Interviewer: The target is a bacterial glycosyl transferase, with this sequence: MHKDIDDTIRVYVGVDRSQLLAVPVLEYSIKRHTRAKVEVIPMLDLPVPVPKDPRNSQRTGFSFSRFCIPKLAGYKGKAIYMDADMLVFKDIEELWSLPFDGAKVIVQKEVKFAEHTTQKAGAPKKRKKQCAVMLLDCSRLNWDVEAIVQGLDDESYNYDQLMSELCILDESEVNYGVPFEWNSLEHYDKDTRLIHFTDVTTQPWTSCFNPNGELWFSEVRRMLKDKVLSKEDIKKDIELGYLRPSLMFDICNRNKLPKKFLPVVDKFNSARDKAKGYVAHREVQEAKRIRNKAIKAYEKKLQESQQRQVKSS

The starting minibinder is: REEYRREMREIAQEFERLWYEYYGDDAEFDFDIEEFLDRGDFAFLILMDLVLNNPHGRYFDDFDDLFFFD

Co-folded model of the target and the binder:
Amino acid sequence: MHKDIDDTIRVYVGVDRSQLLAVPVLEYSIKRHTRAKVEVIPMLDLPVPVPKDPRNSQRTGFSFSRFCIPKLAGYKGKAIYMDADMLVFKDIEELWSLPFDGAKVIVQKEVKFAEHTTQKAGAPKKRKKQCAVMLLDCSRLNWDVEAIVQGLDDESYNYDQLMSELCILDESEVNYGVPFEWNSLEHYDKDTRLIHFTDVTTQPWTSCFNPNGELWFSEVRRMLKDKVLSKEDIKKDIELGYLRPSLMFDICNRNKLPKKFLPVVDKFNSARDKAKGYVAHREVQEAKRIRNKAIKAYEKKLQESQQRQVKSS
Amino acid sequence: REEYRREMREIAQEFERLWYEYYGDDAEFDFDIEEFLDRGDFAFLILMDLVLNNPHGRYFDDFDDLFFFD
């Protein structure tokens, strides 16, 4: 009899309703590549504080959920954070076993394009700390999400300082030990442990045009064959507008077509998706619009205040 | 609507070129996109059937999967 709780790898996944299908696909990919016991915990609908200033709203609807992990873990042991839009190809124990070397978190360093060729790596590649994959020593992190989000409202830091620089920790508390292969931004080769579909406009479930999309479709096909996922689950999310209408075609049929025809088939499916009114990440797009409007209003107010100070002088 | 129909015609022309390249100049390509512009999903199915040339008929396990019905 084994002590499963003490040996269990805990993976907390940042997710919202629009990416729910991505979670079981990620979980399946993690579990089939390891003999370790793994618990995958989607952080859906957590009571995360909402900043009073819309300029600081979560970019993806769940960004602040990672700050809840130490409390969710009882302030004990280790945990892994992952975004949902990933696929794992190697034993997650490699990631779990990374040494903290006195740090409280392990993250990936800033990605340099010259070192890692990615054609569609988006905003995450510009961050000093790549936090889409994190290891956390929950016993040494006394994070309180209420206090952390209050710091945005208090202007102790701004959104980028918090999310891109992880300003709530000193640099000595951060280890840059997550290698590129364990958060490969839109990149796949024989050494890839984890692909991260960072370009929200071309993720396999929202677009016909991801060059690595077949990796994701193949995983879903395997899940369907194993009966751990049903076509009805996928069709339901298509009906709700979370998945592109043509996704079922690619899952069920794309691997049967001659490769020479795939580019034109993808064009057909993309045109049909658009004609059906599909909009990728509709909720995220709306939140971005609201946030940008608030930013513009703030900039106008600041400019008017500066003009008033000049006149007073 | 007019931009969608133009796009579909262009895609069908590209399909025809690939058809002859893949199956040879003597392979018949018996498809007229103008007959199917108002039936978009059927045009796609017909083109896929022509491309696949499957001796067992259609590849598709569930006909509804091809139409993307909500």

Designer: Every structure and binding effect discussed here is a computed prediction rather than a measurement.

Interviewer: The first round makes G40P in the binder's second helix. What does the glycine touch, and what happens?

Designer: The starting design has no reliable placement, so G40 has no assignable contacts. The substitution is strongly favored by the calculation and gives the best design so far. P40 only grazes the target's F268, R272 and A275, so the gain may come from proline restraining a flexible backbone.

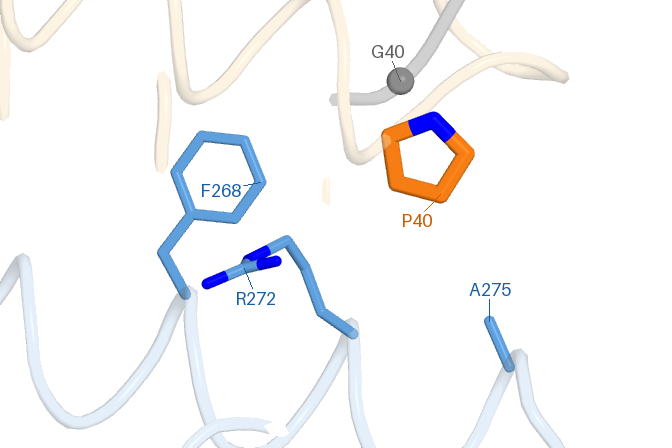
Binder substitution G40P beside F268, R272 and A275, with the old side chain gray, the new one orange and target residues blue. Dashes in these pictures mark polar contacts in a single prediction; a bond that most other predictions lack is treated as absent in the text.

Interviewer: What about E14K, L52W and F68Y together?

Designer: In the first helix, E14 rests on the target's V264 and forms a salt bridge with its K267. L52, in the second, meets target L257, and loop residue F68 meets target I238. The variant is predicted to bind far more weakly and is dropped. It finds no dependable pose. Charge repulsion, tryptophan's bulk or tyrosine's hydroxyl could each be responsible.

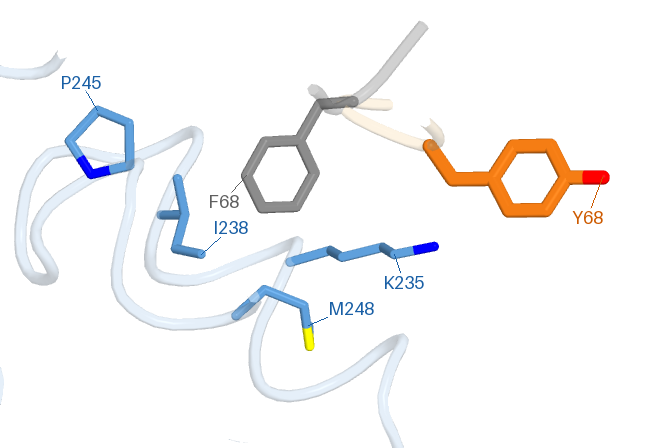
F68Y laid onto the earlier pose, near target K235, I238, P245 and M248.

Interviewer: And F15R with F68L?

Designer: Binder F15, in the first helix, lies against the target's F261, V264 and V265, while F68 touches its I238. The calculation heavily disfavors the pair, so it is discarded. Again, no clear placement emerges. Arginine's charge probably suits that greasy patch poorly, though losing the ring at 68 may also matter.

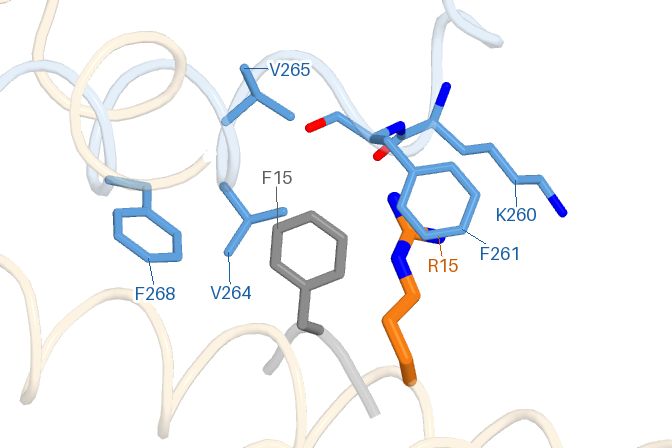
F15R laid onto the earlier pose, near target K260, F261, V264, V265 and F268.

Interviewer: How do A43L and M48L fare in the second helix?

Designer: A43 brushes the target's F268, and M48 nestles against its F249, L257 and V265. These substitutions are predicted to diminish binding sharply and are not kept. L48 retains only F249, and L43 makes no lasting contact. The binder shifts, losing contacts from its D41, F44 and L47. Branched leucine may lack methionine's flexible reach, or crowd position 43.

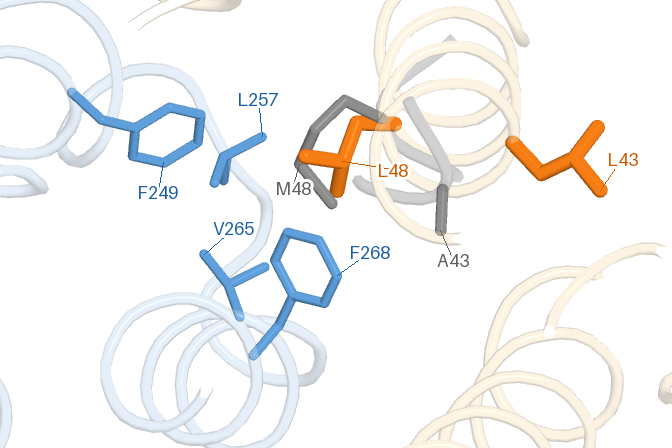
M48L and A43L with target F249, L257, V265 and F268.

Interviewer: What follows from P40E and D65Y?

Designer: P40 skims the target's F268, R272 and A275, and loop residue D65 forms salt bridges with its K231 and K235. Binding is predicted to weaken, so both are rejected. E40 leans on target R272 and some contacts appear elsewhere, but Y65 holds nothing steadily. The cost could be the lost backbone restraint, the lost charge pairing or both.

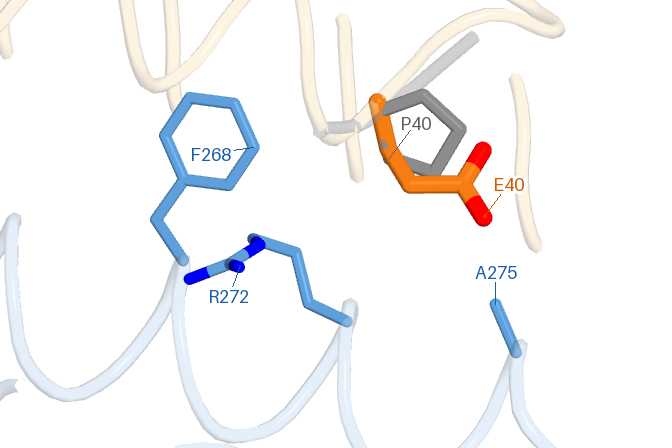
P40E with target F268, R272 and A275.

Interviewer: Next come I11F, F15I and Y22E, all in the first helix.

Designer: I11 touches the target's K267 and F268, F15 covers its F261, V264 and V265, and Y22 meets its P258 and F261. This combination is predicted to boost binding and becomes the best design so far. F11 spans V264, V265 and F268, while I15 keeps F261 and V264. E22 preserves tyrosine's contacts and adds a salt bridge to target K260, although binder E14 loses its own. Moving the ring along the hydrophobic patch and pairing a charge at its edge may both help.

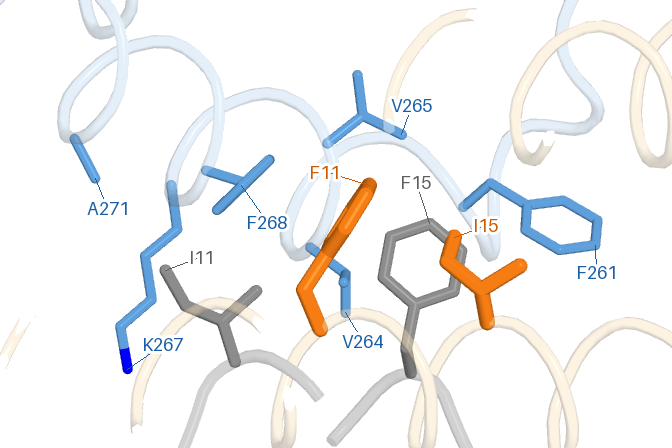
I11F and F15I with target F261, V264, V265, K267, F268 and A271.

Interviewer: What happens with F11I, E22Y and L47M?

Designer: F11 and E22 hold the contacts just described, and L47, in the second helix, has no consistent partner. The variant is strongly disfavored by the calculation and set aside. I11 touches the target's V264, K267 and F268 but not V265, Y22 cannot form the K260 salt bridge, and M47 finds nothing. Binder I15 also loses target F261. Isoleucine at both 11 and 15 may leave the patch underfilled, though no substitution is isolated.

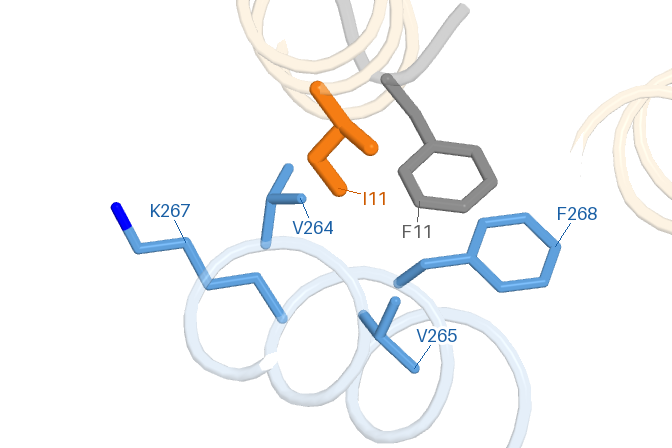
F11I with target V264, V265, K267 and F268.

Interviewer: And D62Y with D65M in the loop?

Designer: D62 has no regular contact, while D65 pairs with the target's K231. Predicted binding is essentially unchanged, and neither is adopted. Y62 stays unengaged, M65 settles on target F249, and binder D64 takes over the K231 salt bridge. With a neighboring acid standing in, D65 appears replaceable.

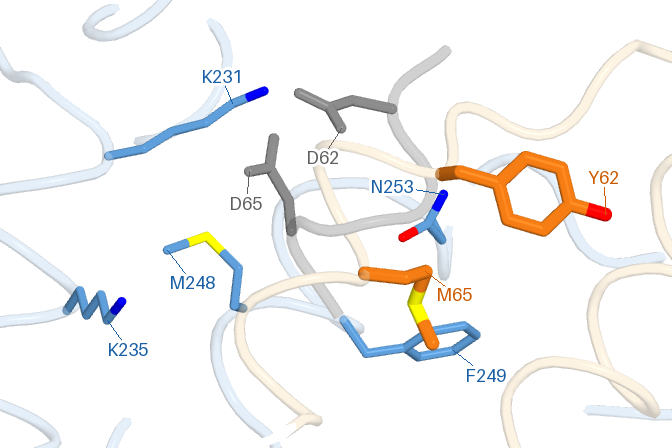
D65M and D62Y with target K231, K235, M248, F249 and N253.

Interviewer: How about M8N, F11Y and D25E?

Designer: M8, in the first helix, touches the target's F268, and F11 covers its V264, V265 and F268. Loop residue D25 has no stable partner. A large loss of binding is predicted, so the set is dropped. The pose becomes uncertain. An amide and a hydroxyl may be costly to bury on this nonpolar surface, but the effects cannot be separated.

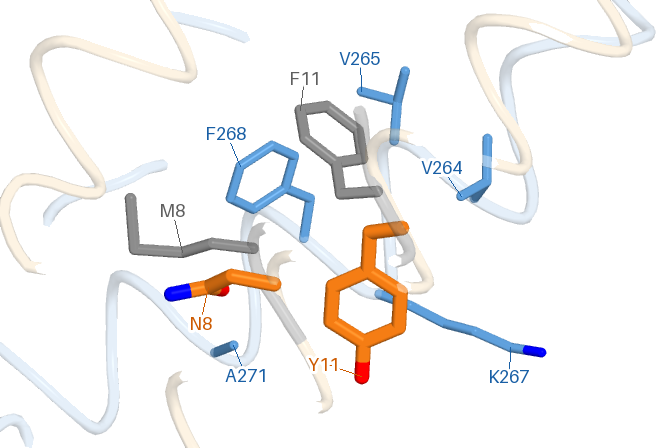
F11Y and M8N with target V264, V265, K267, F268 and A271.

Interviewer: What do E7R and E22V do?

Designer: E7, in the first helix, only just reaches the target's F268 and A271. E22 lies on its P258 and F261 and pairs with K260. The pair is predicted to bind much more weakly and is not retained. No trustworthy pose remains. Valine is short, uncharged and a poor helix former, which makes it a plausible cause, although R7 may contribute.

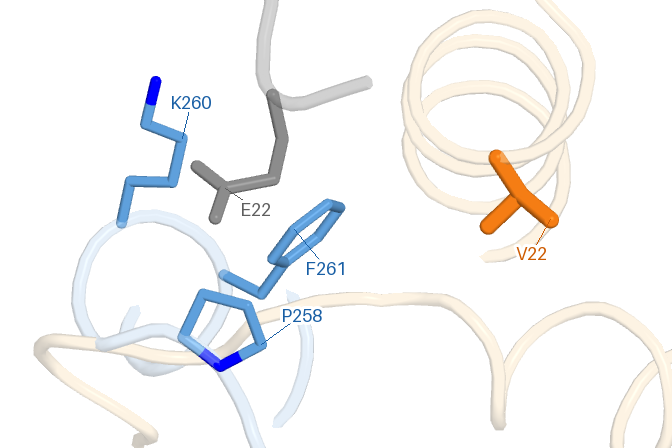
E22V laid onto the earlier pose, near target P258, K260 and F261.

Interviewer: And M8K alone?

Designer: M8 rests against the target's F268. The calculation strongly disfavors lysine, so methionine stays. This substitution is enough to leave the binder without a defined placement. Together with the asparagine variant, it suggests that position 8 needs a nonpolar side chain, whether for the interface or for the binder's own fold.

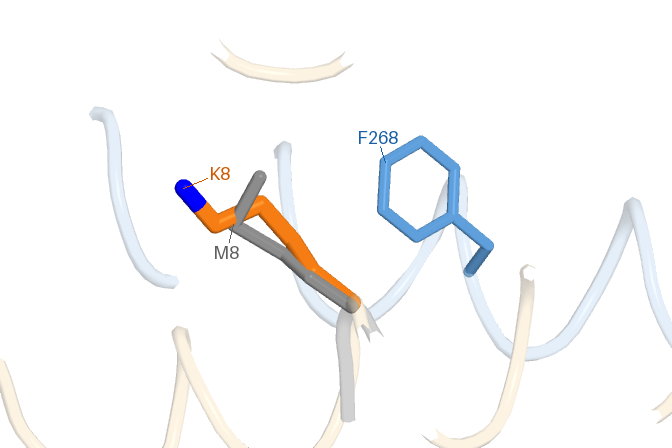
M8K beside target F268.

Interviewer: What about F42E in the second helix?

Designer: F42 makes no sustained contact with the target. The calculation is about indifferent, and the best design so far stands. E42 is also unengaged, and although the binder's L52 and L66 lose some packing, this position seems tolerant because it lies outside the interface.

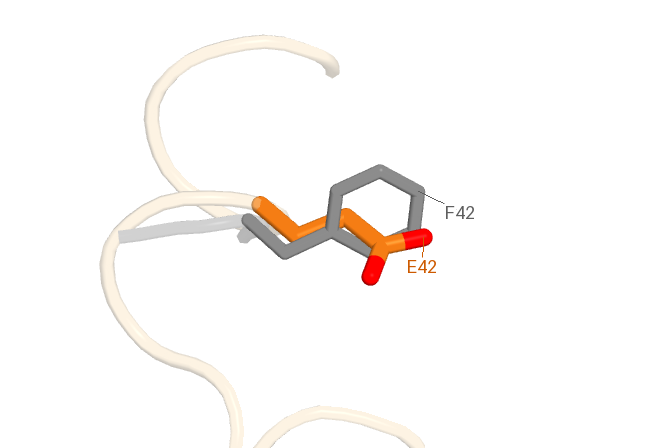
F42E, with no target residue close enough to draw.

Interviewer: How does the design respond to E7K and W19F in the first helix?

Designer: E7 grazes the target's F268 and A271, and W19 grazes its F261. The variant is predicted to bind more tightly and is now the best design so far. K7 has no persistent contact, and F19 still only brushes F261. Binder F11 gains target K267 and A271 but gives up V265, while the binder's Y4 and M8 leave F268. These contacts do not clearly explain the gain. Still, a positive charge at 7 appears acceptable, pointing further toward E22V in the earlier pair.

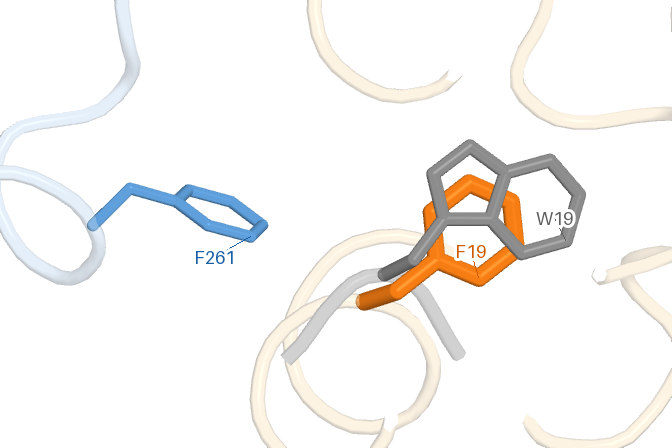
W19F beside target F261.

Interviewer: And D41Y?

Designer: D41, in the second helix, forms salt bridges with the target's R272 and K276. Tyrosine is predicted to diminish binding greatly and is rejected. Y41 makes no steady contact, and binder Y4 slips off target A271 and A275, despite new contacts elsewhere. The aspartate probably anchors this end of the interface through charge pairing that a neutral ring cannot supply.

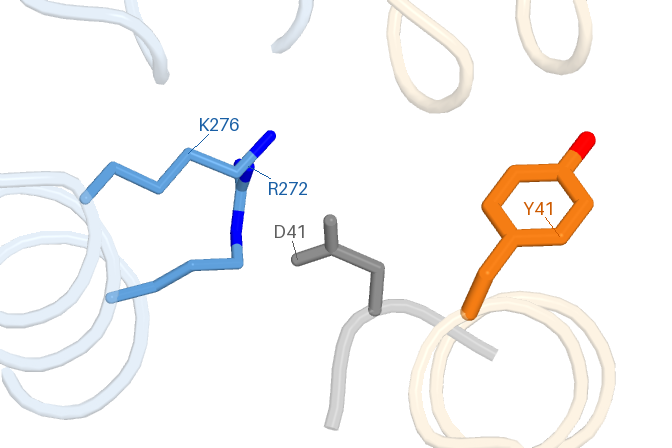
D41Y with target R272 and K276.

Interviewer: Which design is best overall?

Designer: The one carrying E7K, I11F, F15I, W19F, Y22E and G40P. It has a confidently modelled interface and is predicted to bind far more tightly than the start: REEYRRKMREFAQEIERLFYEEYGDDAEFDFDIEEFLDRPDFAFLILMDLVLNNPHGRYFDDFDDLFFFD

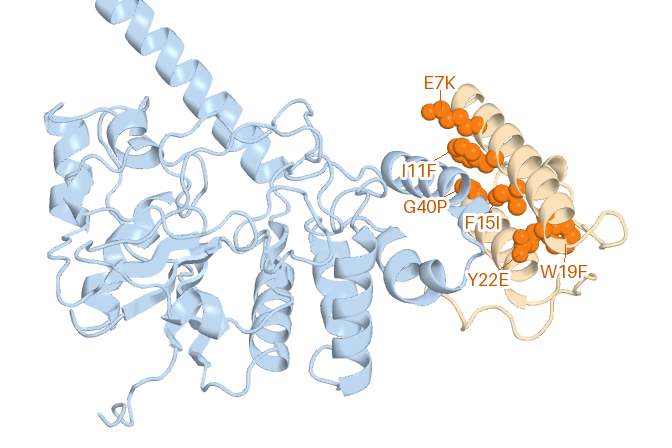
The final complex, with the target pale blue, the binder pale orange and side chains that differ from the start as orange spheres.

Interviewer: What does this target want from a binder?

Designer: The predictions favor nonpolar side chains over the target's hydrophobic patch of F249, L257, F261, V264, V265 and F268. The binder's first helix supplies aromatic F11 and aliphatic I15 and L18, and its second supplies F44, flexible M48, V51 and L52. Binder Y4, F67 and F68 extend the packing at the edges.

They also favor acids facing the basic rim: binder D41 toward target R272 and K276, and binder E21 and E22 toward target K260. Proline is preferred at binder position 40 and methionine at 8, while 42, 62 and 65 appear more forgiving.

The clearest things to avoid in the predictions are lysine at 8 and tyrosine in place of D41. On less direct evidence, from combined substitutions, they also disfavor polar groups at 11 or 15, isoleucine at both together, leucine at 48 and valine at 22.